The target was the transcriptional regulator CtsR from Eubacteriales.

Target sequence, possibly a single domain of the protein: MPSLVDFIEEYIKQMLQKSEVVLIRRNELAEKFDCVPSQINYVLSTRFTIDRGYVVESRRGGGGYIKILKLNAKEKDKLLEILYKTVGNEISLAGALGLVERLFDDELITFREASMIDNVIRRVTGHDKSRKGDMFRAEILKSMLMALLKGG

Starting minibinder sequence: MELTEKEIVELMEEALDDPEEAEELFKELEDSNDPDIQNLVRMLAFLYRFLSKYGFRDRLPEAFEVLKESVQ

Predicted complex (target, then binder):
Amino acid sequence: MPSLVDFIEEYIKQMLQKSEVVLIRRNELAEKFDCVPSQINYVLSTRFTIDRGYVVESRRGGGGYIKILKLNAKEKDKLLEILYKTVGNEISLAGALGLVERLFDDELITFREASMIDNVIRRVTGHDKSRKGDMFRAEILKSMLMALLKGG
Amino acid sequence: MELTEKEIVELMEEALDDPEEAEELFKELEDSNDPDIQNLVRMLAFLYRFLSKYGFRDRLPEAFEVLKESVQ
Repeated sequence: MPSLVDFIEEYIKQMLQKSEVVLIRRNELAEKFDCVPSQINYVLSTRFTIDRGYVVESRRGGGGYIKILKLNAKEKDKLLEILYKTVGNEISLAGALGLVERLFDDELITFREASMIDNVIRRVTGHDKSRKGDMFRAEILKSMLMALLKGG
Repeated sequence: MELTEKEIVELMEEALDDPEEAEELFKELEDSNDPDIQNLVRMLAFLYRFLSKYGFRDRLPEAFEVLKESVQ
């Protein structure tokens, strides 16, 4: 008989079939399965691991969202690792632009891709040095880099 | 029908208020044979999805305007 952990795992996998990224609140998932949030954490830590092809990120802030991604390829695994290790939930303007330059220098993104990301980062987020601005900048950067991970 | 990169961004800008229309456009445009178009559409789609999910939906027009200028 399938366990509660198995039901939660299957539900998340079904969401990943519909979307490349699953974004869900830990408390909403716990309510759906009538369990405590620590049981959700157990599922994430045991069933959605990097060696199984997943990356799990917890969002800081009032929402408490969990982001889950499915990894696809070796080159994309390296770009994804850089994305989550370096960008995180907040990134300064200088940090973001430096990362873009490094990705270009390492030939992980093209000149055109680097130029587009640089333009958006500078012009949309460059004036805002607050924590909210750093969070917004991180989301833009992750969104644009994730598109490259999806592409061939 | 061959659309320029600028026209693609403009179409996506017009669809920002209608999630169903936006997702339909992403699906139609992702199948382009032009890698530059494919990458542009993917960037627009991920910006739309992530910024909408994280409460930055009102900042989408700024991002799309910069991308529109960047592809000219």

All structures and outcomes below were predicted by a structural model and have not been verified by experiment.

## Round 1: R59Y

The R59Y mutation was predicted to compromise affinity for the target, relative to the starting design. It replaced a flexible, positively charged side chain on binder helix 4 with a rigid, neutral aromatic one. Neither sequence could be placed on CtsR with confidence, so there were no dependable contacts to explain the difference. The starting design remained the current lead.

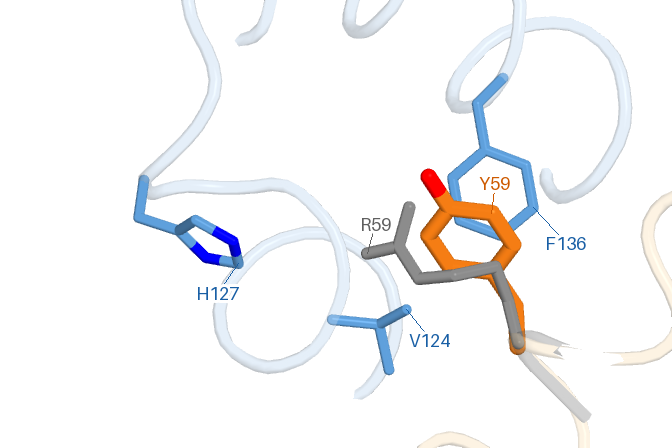
R59Y near target residues V124, H127 and F136, with the old side chain in gray, the new one in orange and the target's residues in blue. These views use one predicted model apiece and draw its polar contacts as dashes; the text follows the consensus of the predictions, so the two can differ.

## Round 2: L51F

When L51F was introduced into the current lead, predicted binding to the target was weakened. Phenylalanine kept this helix 3 position hydrophobic but made it larger and flatter. The binding mode was uncertain both before and after the change, so the loss could not be traced to any part of the target. The mutation was dropped.

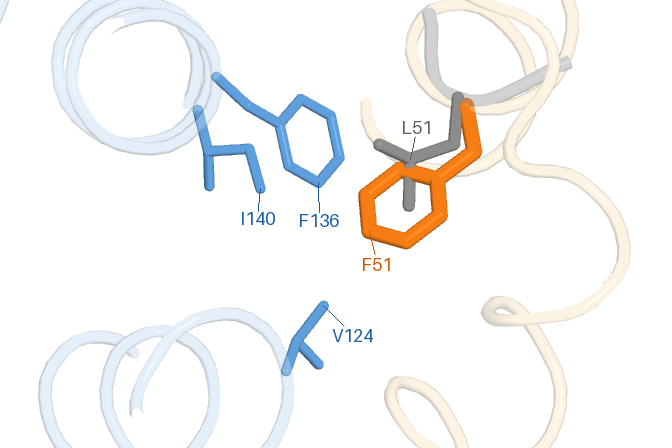
L51F with target residues V124, F136 and I140, the old binder overlaid on the new pose.

## Round 3: L47Y

In the L47Y variant, the modelled bond with the target was weaker than in the current lead. The change put an aromatic ring and a hydroxyl group on helix 3, about one turn from binder position 51. Once again neither design had a reliable placement on CtsR, leaving the result without a structural explanation. L47 was retained.

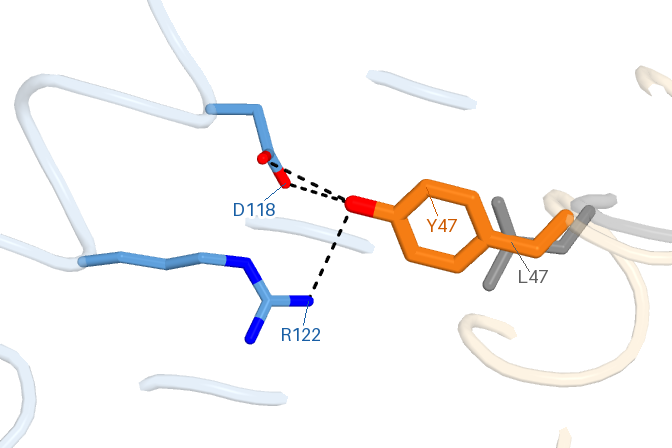
L47Y with target residues D118 and R122, the old binder superimposed on the new pose.

## Round 4: F50N

The F50N mutation was predicted to boost affinity for the target by a large margin. With phenylalanine at this helix 3 position, the model had found no convincing way to seat the binder. With asparagine it settled on a binding mode in which N50 formed a hydrogen bond to target S143.

An asparagine amide can donate or accept a hydrogen bond, making it a natural partner for a serine hydroxyl, whereas a phenyl ring takes up more room and offers no comparable pairing. The gain may have come from the new bond, from the removal of bulk, or from both. F50N was carried forward as the current lead.

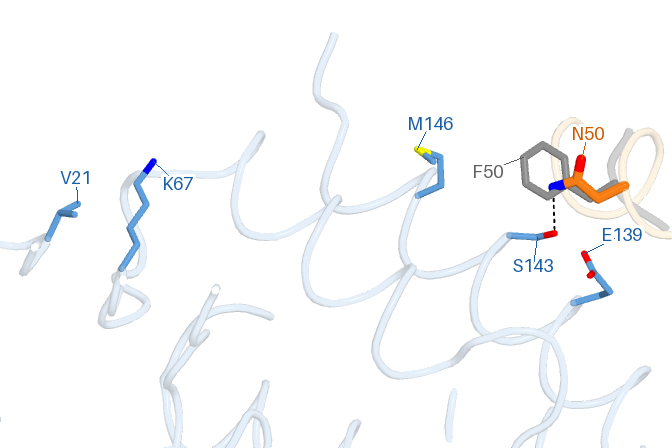
F50N with target residues V21, K67, E139, S143 and M146.

## Round 5: L51F

When L51F was introduced into the current lead, which now carried N50, predicted binding was greatly weakened. L51 had nestled against target F136, E139 and I140. The phenylalanine still reached F136 and I140 but no longer met E139.

The disturbance extended to helix 4, where binder F56 came away from target K132 and M135, and binder V66 from target V124. A plausible reading was that the rigid ring fitted poorly in the space leucine had filled and shifted the surrounding interface. Being hydrophobic was apparently not enough at this position, and the leucine stayed.

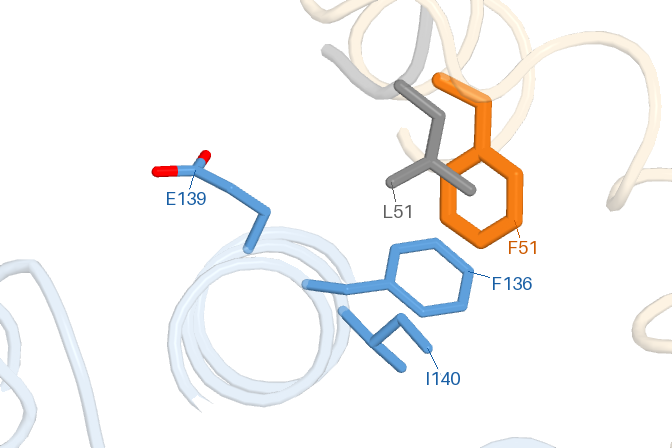
L51F with target residues F136, E139 and I140.

## Round 6: R59Q

In the R59Q variant, the computed bond with the target was weaker than in the current lead. R59, on helix 4, had lain against target F136 while hydrogen bonding to the backbone of target V124. Glutamine preserved the contact with F136 but not the hydrogen bond. Elsewhere, binder L67 gained a contact with target M116.

Glutamine is shorter than arginine and uncharged, so it may have lacked the reach to serve both target residues at once. Tyrosine had also fared worse here, which suggested that arginine's combination of length, flexibility and charge suited the site. R59 was kept.

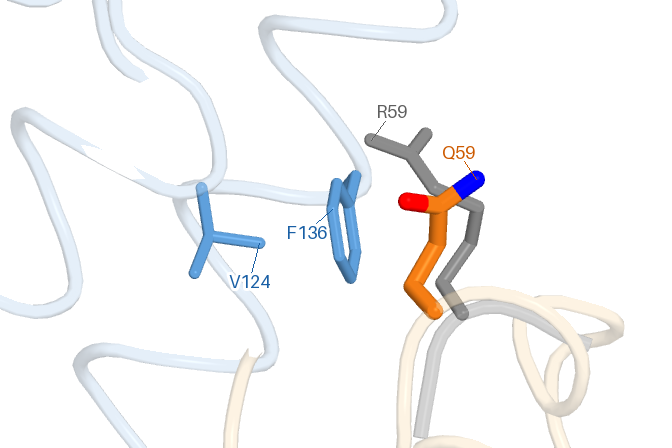
R59Q with target residues V124 and F136.

## Round 7: F56Y

The F56Y mutation was predicted to spare affinity for the target. F56, on helix 4, had rested against target K132, M135 and F136. Tyrosine held on to F136 and touched E139 in place of K132 and M135. Further away, binder D36 met target R112, binder N39 formed a hydrogen bond to target E113, and binder L67 reached target M116.

The added hydroxyl thus came with a rearranged set of contacts, in which gains and losses seemed to cancel. An aromatic ring beside target F136 was the feature both versions shared. The current lead was unchanged.

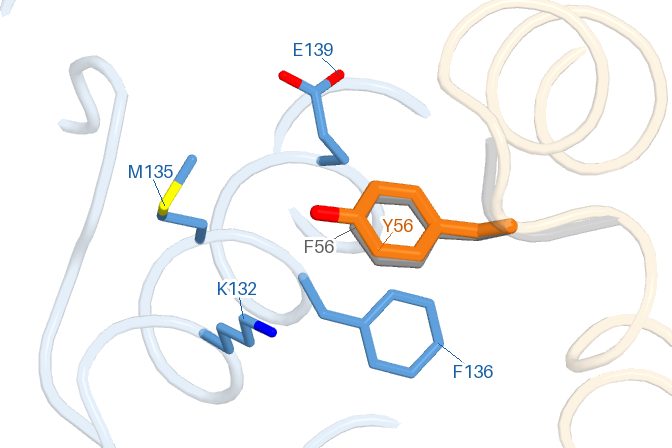
F56Y with target residues K132, M135, F136 and E139, the old binder overlaid on the new pose.

## Round 8: L40A

When L40A was introduced into the current lead, modelled binding was severely weakened. L40, on helix 3, had only grazed target M116, yet with alanine in its place the binder no longer had a trustworthy position on CtsR.

So light a contact did not account for so large an effect. One possibility was that the leucine supported the binder's own hydrophobic core, and that trimming it to a methyl group loosened the helices presented to the target. The mutation was discarded.

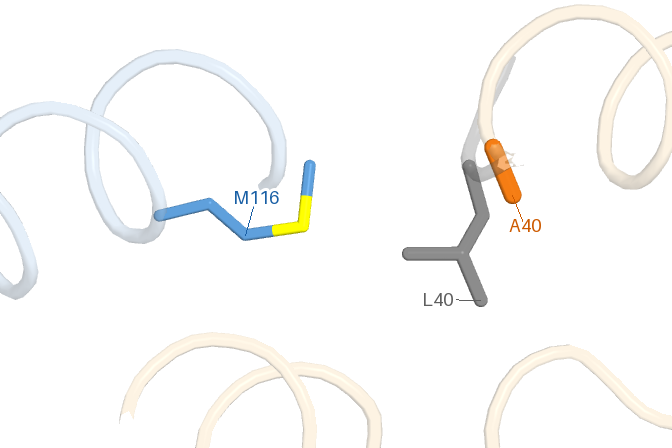
L40A with target residue M116.

## Round 9: L47Y

In the L47Y variant, this time built on F50N, the predicted bond with the target was far weaker than in the current lead. L47 had sat against I140, S143 and M144, which lie together on one face of a target helix. With tyrosine, the model could no longer dock the binder confidently.

Leucine's compact, nonpolar side chain was a good chemical match for the target's isoleucine and methionine. Tyrosine was probably too long for that space, and its hydroxyl may have been buried without a partner. Crowding here might also have disturbed the neighboring bond between binder N50 and target S143. L47 was again retained.

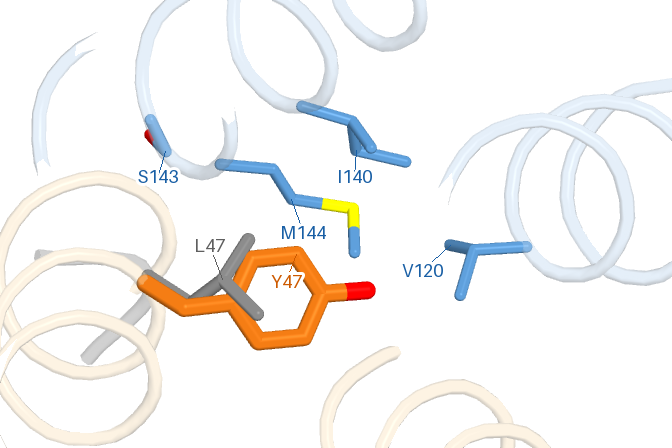
L47Y with target residues V120, I140, S143 and M144.

## Round 10: A63I

The A63I mutation was predicted to boost affinity for the target. A63, on helix 4, had made only glancing contact with target V124. Isoleucine extended into a hydrophobic patch made of V120 and V124 on one target helix and F136 and I140 on another. The branched side chain appeared to fill space that alanine had left empty, burying more nonpolar surface.

Some contacts were given up along the way. Binder N39 left target L148, binder V66 left target V124, and binder R59 lost its hydrogen bond to the V124 backbone. The new packing seemed to outweigh these losses, so that hydrogen bond was apparently dispensable in this setting. A63I was carried forward, making F50N/A63I the current lead.

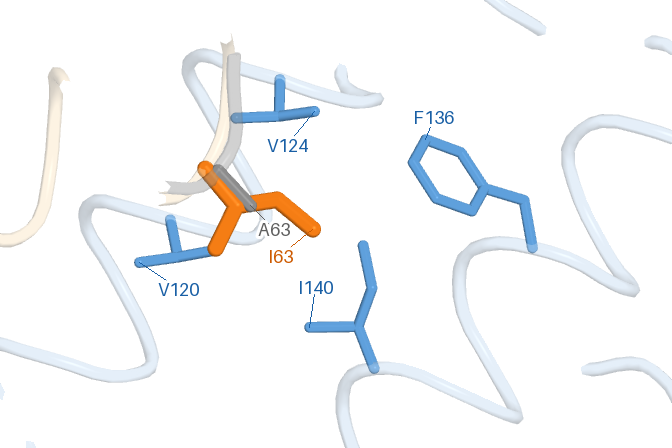
A63I with target residues V120, V124, F136 and I140.

## Round 11: L51F

When L51F was introduced into the current lead, now F50N/A63I, predicted binding was sharply weakened. This time the phenylalanine touched the same target residues as leucine had: F136, E139 and I140. The losses fell on its neighbors, with binder L47 parting from target I140 and binder F56 again parting from target K132 and M135.

A residue could therefore keep its own partners and still degrade the modelled interface. As in round 5, the ring seemed to be accommodated only at the expense of nearby side chains. The mutation was not kept.

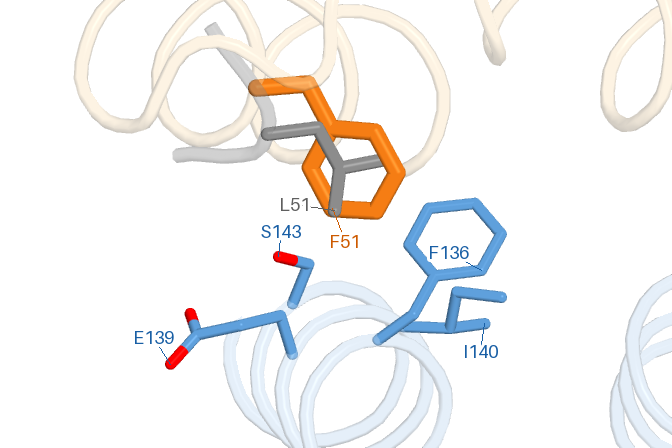
L51F with target residues F136, E139, I140 and S143.

## Round 12: R42F

In the R42F variant, the modelled bond with the target was about as strong as in the current lead. R42, on helix 3, had contacted target A147 and G151, near the end of the target chain, and had donated a hydrogen bond to the A147 backbone. Phenylalanine could not make that bond and merely brushed A147.

Since losing these interactions made little difference, they probably contributed little. A hydrogen bond at the rim of an interface competes with water and often brings only a small net benefit. The current lead kept R42.

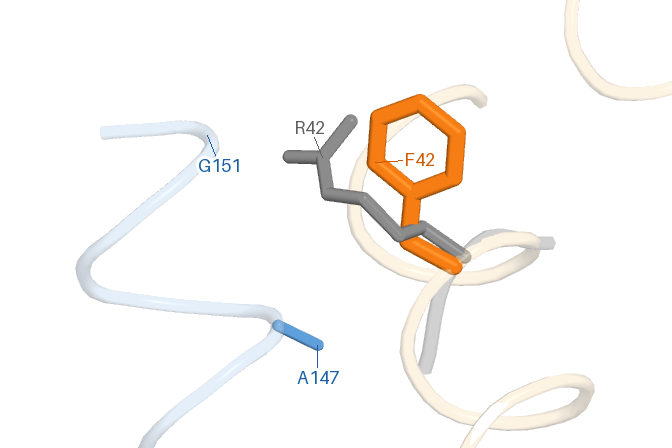
R42F with target residues A147 and G151.

## Round 13: N39S

The N39S mutation was predicted to leave affinity for the target much as it was. In the current lead, N39 on helix 3 had no consistent partner on CtsR, and the smaller serine made only faint contact with target E113 and L148. Exchanging one small polar side chain for another seemed to matter little at the fringe of the site. The change was not adopted.

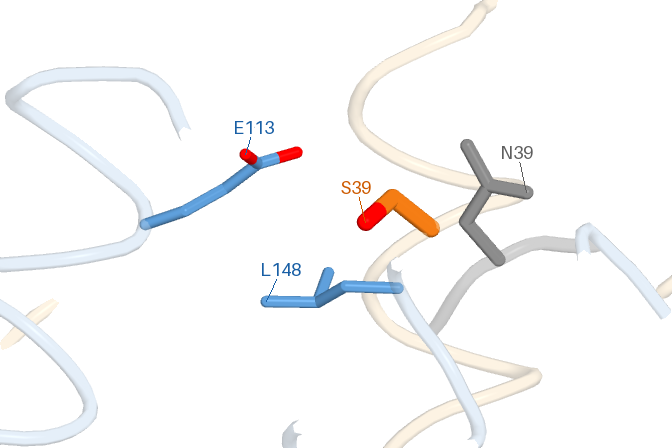
N39S with target residues E113 and L148.

## Round 14: L51W

When L51W was introduced into the current lead, computed binding was greatly weakened. Tryptophan kept leucine's contacts with target F136 and I140, lost the one with E139, and added a hydrogen bond to target S143. Further along helix 3, binder R42 lost both its packing and its hydrogen bond at target A147, and binder M43 separated from target M116.

The bulky indole may have levered helix 3 away from the target, at a cost the new hydrogen bond could not repay. This agreed with the phenylalanine results, which also pointed to a site with little tolerance for aromatic rings. L51 stayed in place.

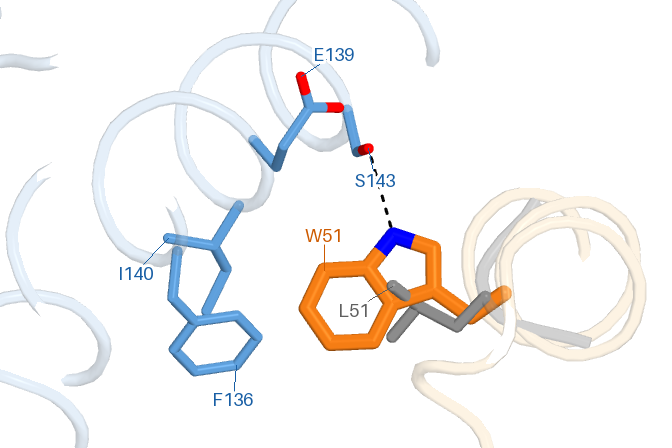
L51W with target residues F136, E139, I140 and S143, the old binder superimposed on the new pose.

## Round 15: E69D

In the E69D variant, the predicted bond with the target was roughly as strong as in the current lead. E69, on helix 4, had formed a salt bridge with target R123, and aspartate formed it too. The long, flexible arginine could presumably adjust to a partner shorter by one methylene group. Because both residues were acidic, the round did not test how much the salt bridge itself was worth. E69 was retained.

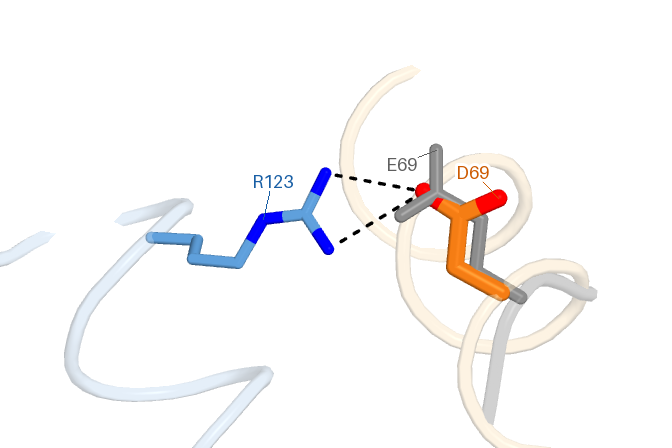
E69D with target residue R123.

## Round 16: L67E

The L67E mutation was predicted to compromise affinity for the target severely. L67, on helix 4, had leaned against target V120, and with glutamate there the model lost confidence in the binder's placement. A carboxylate is costly to remove from water, and a valine offers it neither a countercharge nor a side-chain hydrogen bond. Bringing a charge to this nonpolar surface was the likely cause, although disruption of the binder's own packing was also possible. The mutation was rejected.

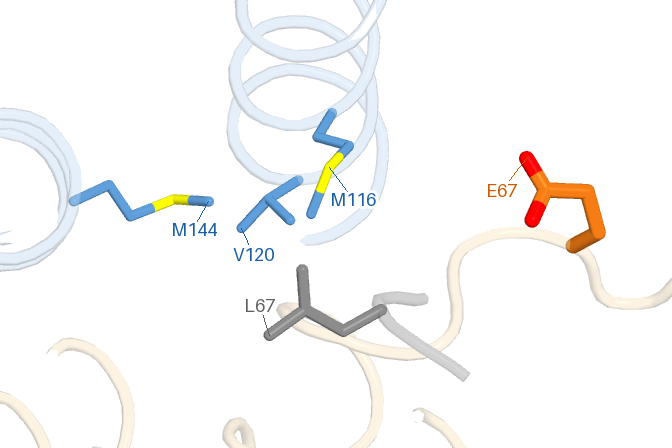
L67E with target residues M116, V120 and M144, the variant overlaid on the earlier design's pose.

## Final design

The best design overall was F50N/A63I. It had a confidently modelled interface and was predicted to bind far better than the starting design.

Final sequence: MELTEKEIVELMEEALDDPEEAEELFKELEDSNDPDIQNLVRMLAFLYRNLSKYGFRDRLPEIFEVLKESVQ

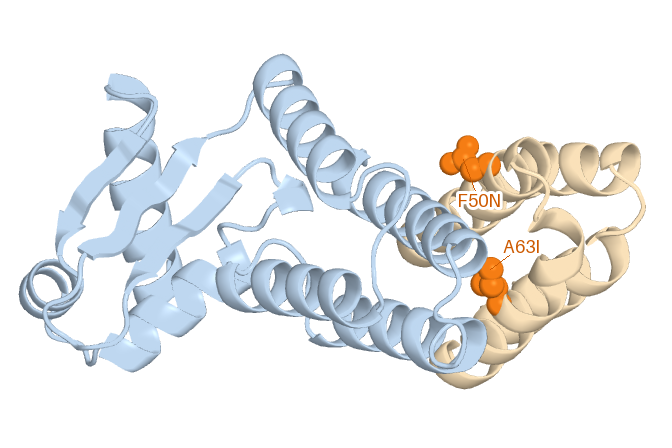
The whole final complex, with the target in pale blue, the binder in pale orange and the side chains that differ from the start as orange spheres.

## What the predictions favored

The predictions favored a binder that covered the hydrophobic surface of target M116, V120, V124, F136, I140 and M144 with closely fitting, mostly aliphatic side chains. On binder helix 3, this meant leucine at 47 and 51, with asparagine at 50 to pair with target S143. On helix 4, it meant isoleucine at 63 to fill the patch between the target helices and a nonpolar residue at 67 against target V120. Binder M43, F46 and V66 extended the packing, but were never varied.

The edges allowed more freedom. The model accepted phenylalanine or tyrosine at binder position 56, either acidic residue at 69 opposite target R123, and the substitutions tried at 39 and 42. It preferred arginine at 59, beside target F136, although that position was tested only before A63I. Binder E5 also formed a salt bridge with target R112, whose importance was not tested.

The changes to avoid, according to the predictions, were aromatic rings at binder positions 47, 50 and 51, a negative charge at 67, and trimming L40 to alanine. Added bulk helped at 63, where alanine appeared to leave a gap, and hurt where leucine already seemed to fit.